# Reading a nanobody interface with a Mut7-C protein

The target is a Mut7-C RNase domain-containing protein, and the binder is a nanobody. All complexes described here are modelled, and all binding outcomes are predictions rather than measurements.

Target sequence: MTKIIVDGMLGNVAKWLRLLGIDTYYERDLEDDKLIELASKYNAILITGDEELSFKAFRKNIKVILLKNKLTKKSMIKKVLSELNINKNNLEIGSRCIRCNNLLKPIDKNLISNKLPKKIIENNDEFWYCDKCDKIYWYGSHWRNIEKELNEILA

Starting nanobody: QVQLVESGGGVVQTGDSLMLSCTVSGHTVSSLAVGWFRQTPRKQREFVAAIRRILSSKIYGNSVKGRFTVSRDNAKNMVYLRMNSLKPEDTAVYFCAVGFNWLKDGRNPDDYDYWGQGTQVTVSS

Co-folded model of the target and the binder:
């Protein structure tokens, strides 16, 4: 199990990795020294666009994936998957909360019918939730809207 | 490489329940699209149920919704189809299928890369 820590400046990258089901540690406001400390403690790979942080981490024997700012978001994600040797066929897509990285849990429709618009409840039979964020997920327009991007990243 | 073996078919009476199993080898089932299809004696293949890769969300054919349940056991690498309230029109050869496809909703047989040999289910009046 490879641990991954994403630099606070790469929130969109962290979100996409979590959408793909990849265990991704990300906090917006961590200082460079804390990122290095966590990467060392958990034997994690550090993902950053910051060349100075990359160099500092490298000197401390931390494996780094440097994402230069000329890369598109799609190219950044593809580079991460490639450098981690992630088999795209093993991804459990949608298994994680995009806000906090926790694994999502199934929840009975009847327990949440008062928490969502009636149209969503009427049109969907299955729901999932993050018990830390109190966020509810389902297979809906969000997933359909990003399917083209997802296929381009994973092609 | 990936192989599927269905089991649990047989002859049952109208109103009975039956559970079909599909043992998957060569890949973890937790990250696959999974489908169940059936073929009647008249050669028409019909979509029964599926589990998508995205969210592992489930889909059912209209004729079985409310009666059949698709599920999987990731620890045993197995897929199940529990069939309740069986009717004579459920008589068919049932096939398990898996695939890596991201885009499809799972109703089309062309969405799947690997297929089992099938197991016969016969529902008597």
């Amino acid at each position: 199990m490879t641990k991954i820590i994403v630099d606070g400046m790469l929130g969109n990258v962290a979100k996409w990795l979590r959408l793909l089901g990849i265990d991704t540690y990300y906090e917006r406001d961590l200082e460079d020294d804390k990122l290095i400390e966590l990467a060392s403690k958990y034997n994690a790979i550090l993902i950053t666009g910051d060349e100075e942080l990359s160099f500092k981490a490298f000197r401390k024997n931390i494996k780094v994936i440097l994402l230069k700012n000329k890369l598109t978001k799609k190219s950044m994600i593809k580079k991460v998957l490639s450098e981690l040797n992630i088999n795209k066929n093993n991804l459990e897509i949608g298994s994680r909360c995009i806000r906090c990285n926790n694994l999502l849990k199934p929840i009975d429709k009847n327990l949440i019918s008062n928490k969502l618009p009636k149209k969503i409840i009427e049109n969907n039979d299955e729901f999932w939730y993050c018990d830390k964020c109190d966020k509810i997920y389902w297979y809906g327009s969000h997933w359909r809207n990003i399917e083209k991007e997802l296929n381009e990243i994973l092609a | 490489q990936v192989q599927l073996v269905e089991s649990g078919g047989g002859v049952v009476q109208t109103g009975d329940s039956l559970m079909l199993s599909c043992t998957v080898s060569g890949h973890t089932v937790s990250s696959l699209a999974v489908g169940w299809f059936r073929q009647t004696p008249r050669k028409q293949r019909e979509f029964v149920a599926a589990i998508r890769r995205i969210l592992s969300s489930k889909i059912y054919g209209n004729s079985v919704k409310g009666r059949f349940t698709v599920s999987r056991d990731n620890a045993k690498n197995m897929v199940y189809l529990r069939m309740n309230s069986l009717k004579p029109e459920d008589t068919a050869v049932y096939f398990c299928a898996v695939g890596f496809n991201w885009l499809k909703d799972g109703r089309n047989p062309d969405d799947y890369d690997y297929w089992g040999q099938g197991t016969q289910v016969t529902v008597s009046s």

Numbering runs sequentially along each chain, without an antibody scheme. The binder's CDR1 loop lies against target Asn89, Asn90 and Glu92. CDR2 reaches target Ile93, Trp128, Tyr139 and Trp143, with binder Lys58 forming a salt bridge to target Glu126. CDR3 meets the target helix bearing Glu147, Asn151 and Leu154.

Each mutant changes the binder and is compared with the best design so far.

## The CDR1 and CDR2 contacts

Does S57E give the target a stronger partner than the starting design?

Result: No, a weaker one is predicted. Glu57 rests on target Trp128 as serine does, but binder Lys58 loses its salt bridge. The added negative charge may sit poorly near target Glu126.

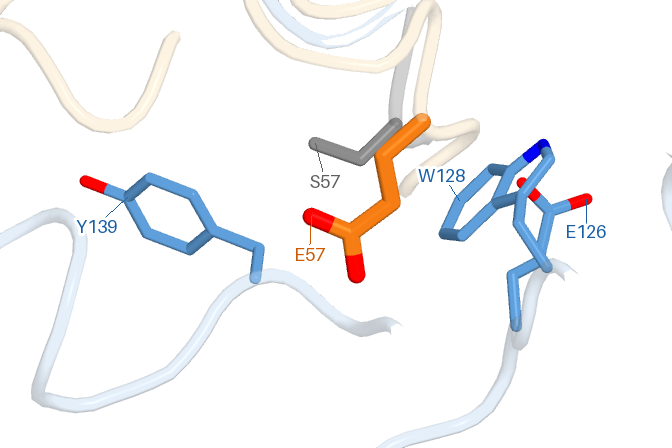
S57E beside target Glu126, Trp128 and Tyr139, with the old side chain gray, the new one orange and target residues blue. These views use one predicted model apiece and draw its polar contacts as dashes; the text goes by what most predictions agree on, which may be fewer bonds.

Would the nanobody bind better or worse after S31L?

Result: Far worse, in the model. Ser31 hydrogen-bonds to the backbone of target Asn89; leucine cannot, and only leans on target Asn90 and Glu92. Hydrogen bonds from binder His27 and Ser30 disappear too, as does the Lys58 salt bridge.

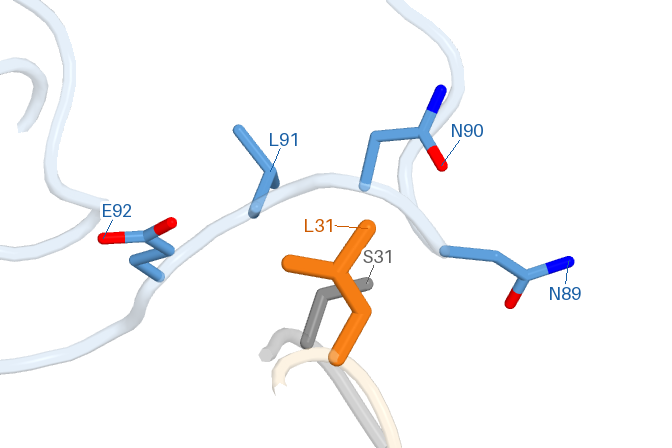
S31L with target Asn89, Asn90 and Glu92.

Should we expect S31Y to boost binding?

Result: No, expect a decline. Tyrosine touches target Asn90 and Glu92 but gives up the bond to Asn89, while binder Ser30 loses its bond to Glu92. The ring probably crowds this polar loop.

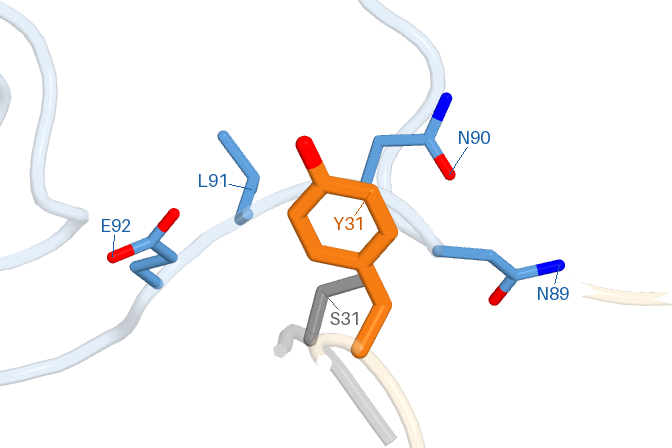
S31Y with target Asn89, Asn90 and Glu92.

Would switching to S31E improve the design?

Result: No, a large setback is predicted. The mutant has no reliable modelled placement, so its contacts are unknown. Glutamate cannot donate serine's hydrogen bond and might repel target Glu92.

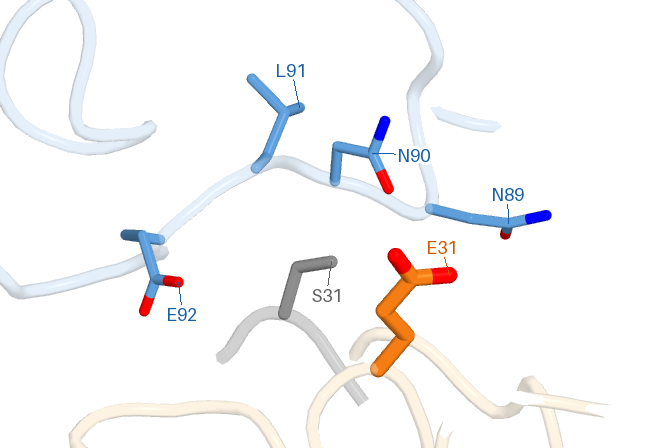
S31E with target Asn89, Asn90 and Glu92.

Do R52M and R53M together make a stronger partner?

Result: No, the computed partner is much weaker. Binder Arg52 normally lies on target Tyr139, and Arg53 hydrogen-bonds to the backbone of target Lys88 and Leu91. Methionine lacks their charge and donor groups. No dependable complex emerges, and neither change can be blamed alone.

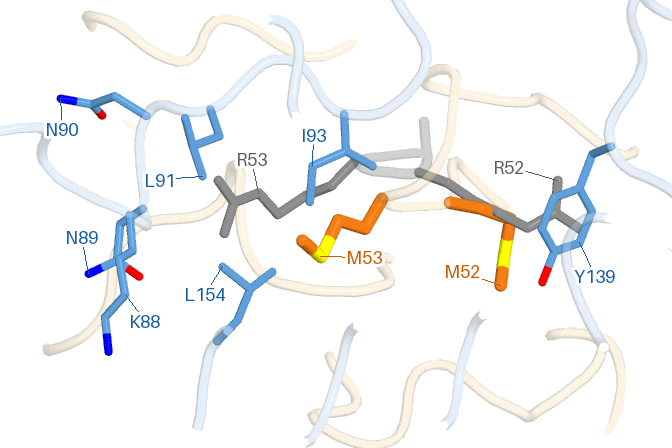
R52M and R53M with target Lys88, Asn89, Leu91 and Tyr139.

Is binding better or worse with S31F?

Result: Worse, by prediction. Like tyrosine, phenylalanine meets target Asn90 and Glu92 at the cost of the hydrogen bonds from binder positions 30 and 31. Extra surface apparently cannot replace them.

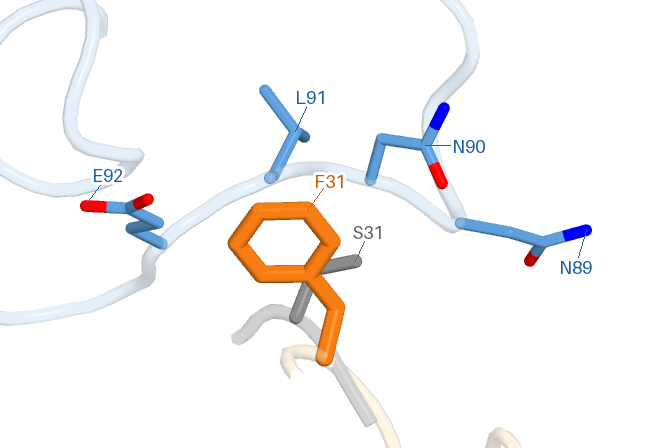
S31F with target Asn89, Asn90 and Glu92.

Is S57T likely to strengthen binding?

Result: No, a decline is expected. Branched threonine only grazes target Trp128, where serine sits against it, and the binder's Lys58 salt bridge is lost. New bonds from binder Arg52 to target Tyr139 and Glu147 apparently do not compensate.

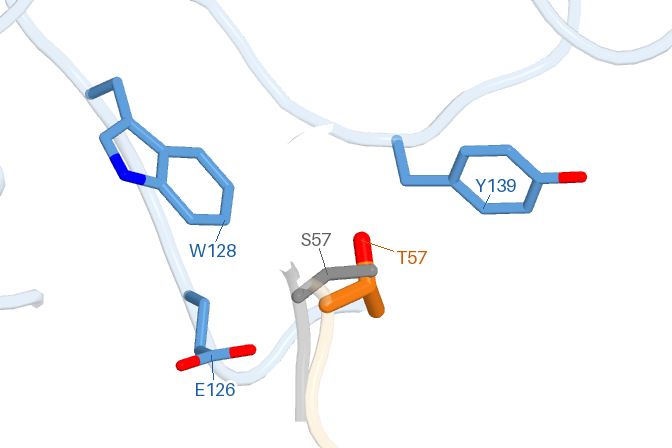
S57T with target Glu126, Trp128 and Tyr139.

Would adopting R52K be an improvement?

Result: No, it is a predicted setback. Lysine hydrogen-bonds to target Tyr139 instead of lying against it. Binder Ser57 gains a bond to target Glu126, but Lys58 loses its salt bridge there. Arginine's flat end may suit the tyrosine ring better.

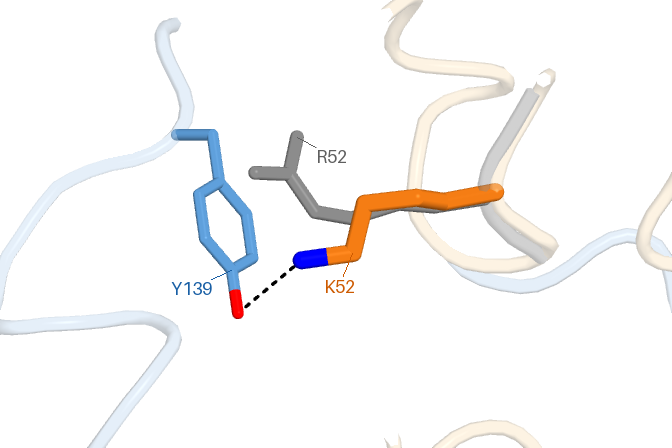
R52K with target Tyr139.

Does H27Y offer the target a stronger partner?

Result: No, the model suggests a weaker one. Tyrosine keeps a hydrogen bond to target Asn90, but merely rests on Asn89, whose backbone histidine bonds to. That lost bond is a plausible cause.

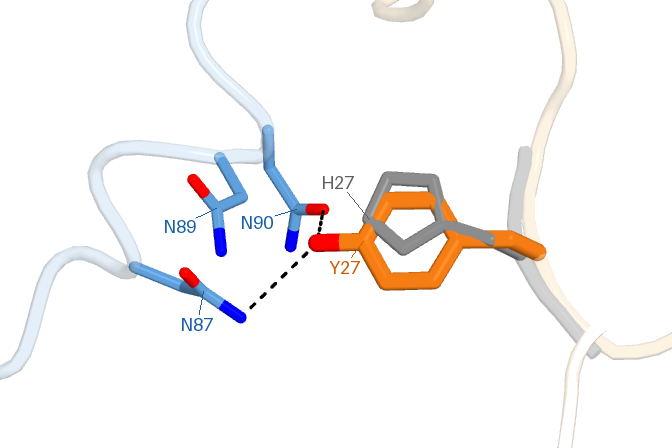
H27Y with target Asn87, Asn89 and Asn90.

Would the nanobody hold the target more or less tightly after S56Q?

Result: Neither; predicted binding is similar. Serine hardly reaches target Trp128, and glutamine only brushes it and Glu126, so this position seems peripheral. The starting design remains the best so far.

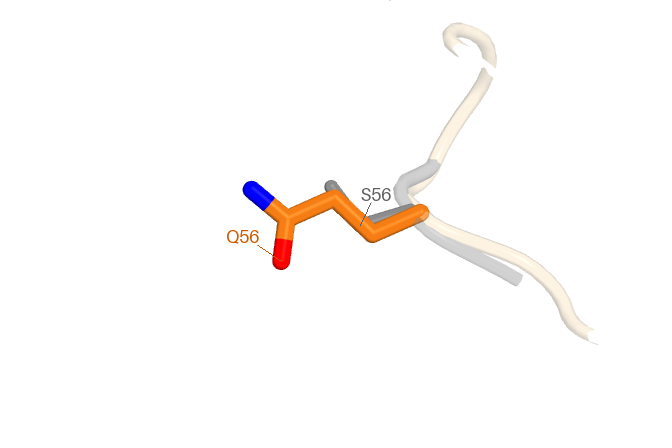
S56Q, with no target residue close enough to draw.

## The target's helix and aromatic patch

Should we expect a boost from L103T?

Result: Yes, a boost is predicted, and the change is kept. In CDR3, leucine touches target Glu147 and Asn151, while threonine touches only Glu147. The contacts do not explain the gain, though a smaller, polar side chain may suit these polar neighbours.

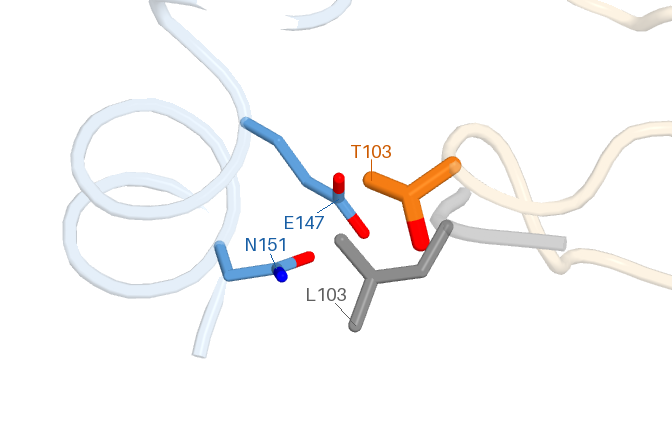
L103T with target Glu147 and Asn151.

Would moving to I54P improve on the best design so far?

Result: No, the model indicates a major setback and gives no trustworthy arrangement. Binder Ile54 sits against target Tyr139 and Trp143; proline may distort the CDR2 backbone that holds it there.

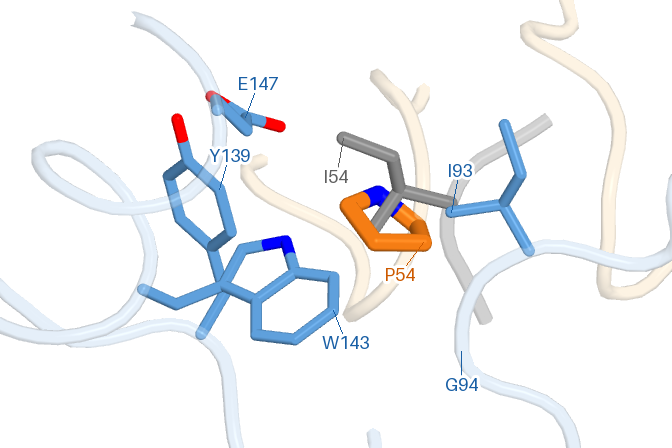
I54P with target Ile93, Tyr139 and Trp143.

Do S57M and W102Y together give a stronger partner?

Result: Yes, a stronger one is predicted, and both are carried forward. Flexible, nonpolar Met57 extends serine's contact with target Trp128 to Tyr139. Tyr102 keeps tryptophan's contacts with target Ile93, Leu150 and Leu154. Binder Arg52 gains a hydrogen bond to target Tyr139 and a salt bridge to Glu147, though some CDR2 packing is lost. Neither change can be credited alone.

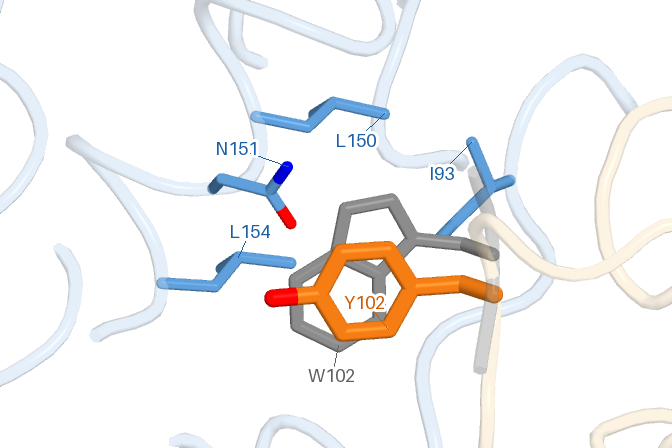
W102Y with target Ile93, Leu150, Asn151 and Leu154.

Does the nanobody bind better or worse with I54S?

Result: Worse, according to the model. Serine trades isoleucine's packing against target Ile93, Trp143 and Glu147 for hydrogen bonds to the latter two. Filling this largely nonpolar site seems to matter more.

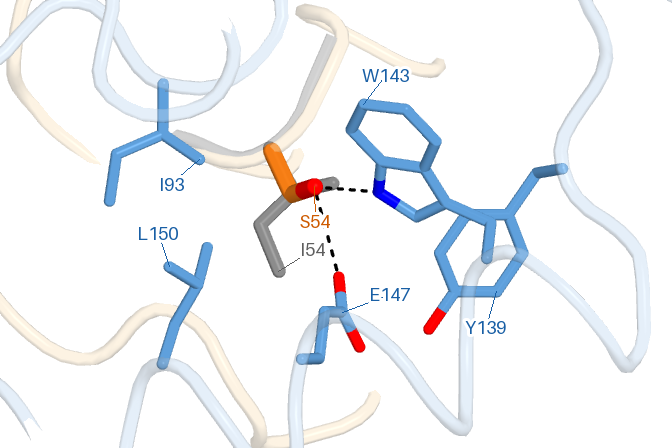
I54S with target Ile93, Trp143 and Glu147.

## Contacts across the three binder loops

Should S31T with R52K boost binding?

Result: No, expect a steep decline. Thr31 preserves serine's bond to target Asn89, but Lys52 loses arginine's hydrogen bond to target Tyr139 and salt bridge to Glu147. Binder Thr103 gains a bond to target Asn151, apparently too little. R52K also fares poorly alone, but threonine's share is unknown.

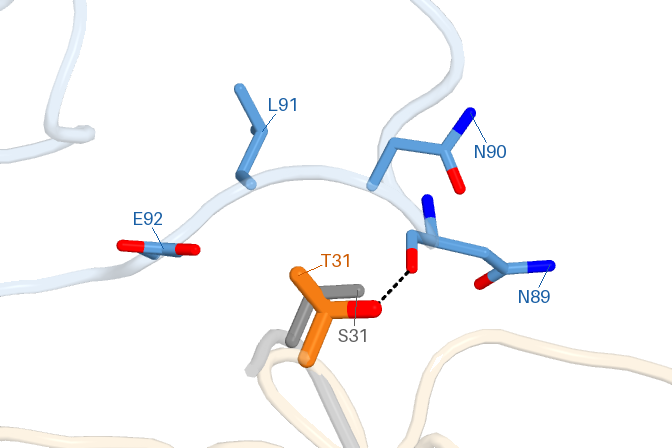
S31T with target Asn89, Asn90 and Glu92.

Would taking I54Y with Y102L improve the design?

Result: No, the computed setback is large. Tyr54 keeps isoleucine's contacts and adds target Leu150. Leu102 keeps target Ile93 and meets Asn151, but leaves Leu150 and Leu154. Binder Arg53 also stops resting on target Asn89. Crowding at position 54 is possible, but the two effects cannot be separated.

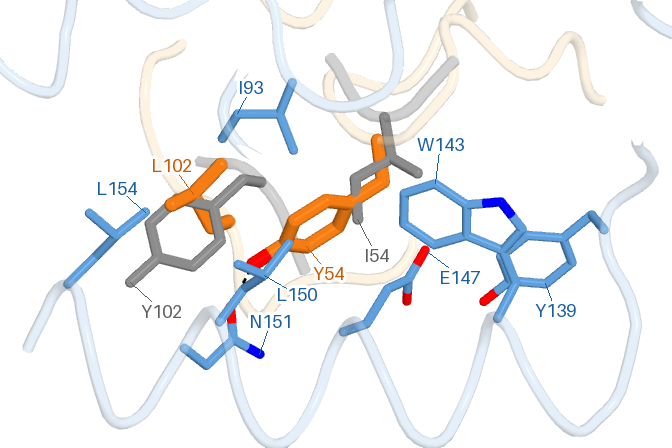
I54Y and Y102L with target Ile93, Trp143, Leu150 and Leu154.

Does Y102I make a stronger partner?

Result: No, an equivalent one is predicted, so Tyr102 stays. Isoleucine retains target Ile93 but releases Leu150 and Leu154, while nearby contacts rearrange. An aromatic ring here appears dispensable.

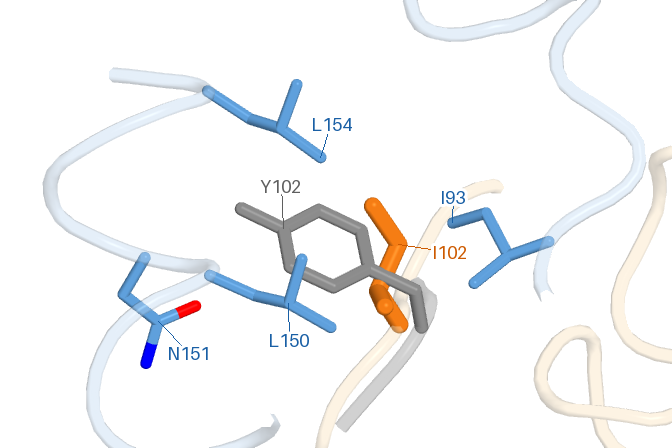
Y102I with target Ile93, Leu150 and Leu154.

Would binding be better or worse after L55Y?

Result: Better, by prediction, and the change is kept. Tyrosine preserves leucine's backbone bonds to target Ile93 and Trp128 and its packing on Gly94, Trp128, Tyr139 and Trp143. It also reaches target Tyr137 and Trp138 and hydrogen-bonds to Trp143. A ring with a polar tip probably fills this aromatic pocket more completely.

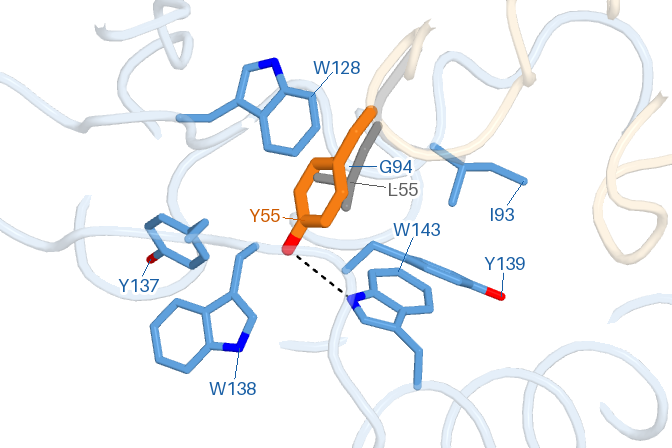
L55Y with target Trp128, Tyr137, Trp138, Tyr139 and Trp143.

## What this target wants from a binder

The best design overall carries L55Y, S57M, W102Y and L103T. It is predicted to bind far better than the start, with a confidently modelled interface.

Final nanobody: QVQLVESGGGVVQTGDSLMLSCTVSGHTVSSLAVGWFRQTPRKQREFVAAIRRIYSMKIYGNSVKGRFTVSRDNAKNMVYLRMNSLKPEDTAVYFCAVGFNYTKDGRNPDDYDYWGQGTQVTVSS

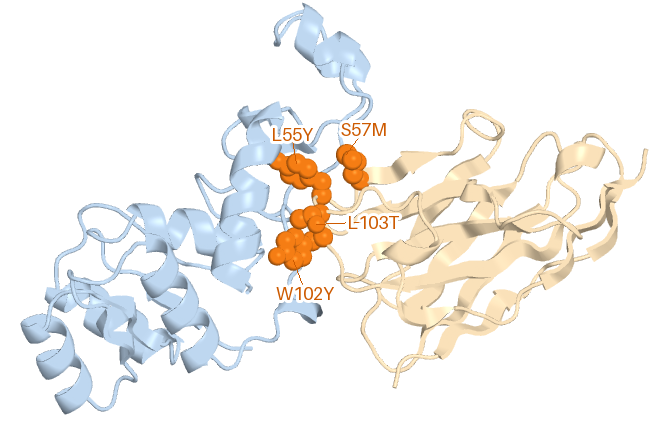
The final complex, with the target pale blue, the binder pale orange and side chains that differ from the start as orange spheres.

The predictions favor a CDR2 that fills the target's aromatic patch, with tyrosine at binder position 55 and nonpolar isoleucine at 54. Methionine fits at 57, although it is tested only alongside W102Y. Binder Arg52 links target Tyr139 and Glu147, while Arg53 holds the backbone of target Lys88 and Leu91.

Against the target loop around Asn89, the predictions favor the hydrogen bonds of binder His27 and small Ser31, supported by Ser30. In CDR3, they prefer threonine to leucine at 103 and accept tyrosine or isoleucine at 102, against target Ile93.

On the binder, they argue against bulky or acidic side chains at 31, tyrosine at 27, lysine at 52, methionine at both 52 and 53, proline or serine at 54, and glutamate or threonine at 57.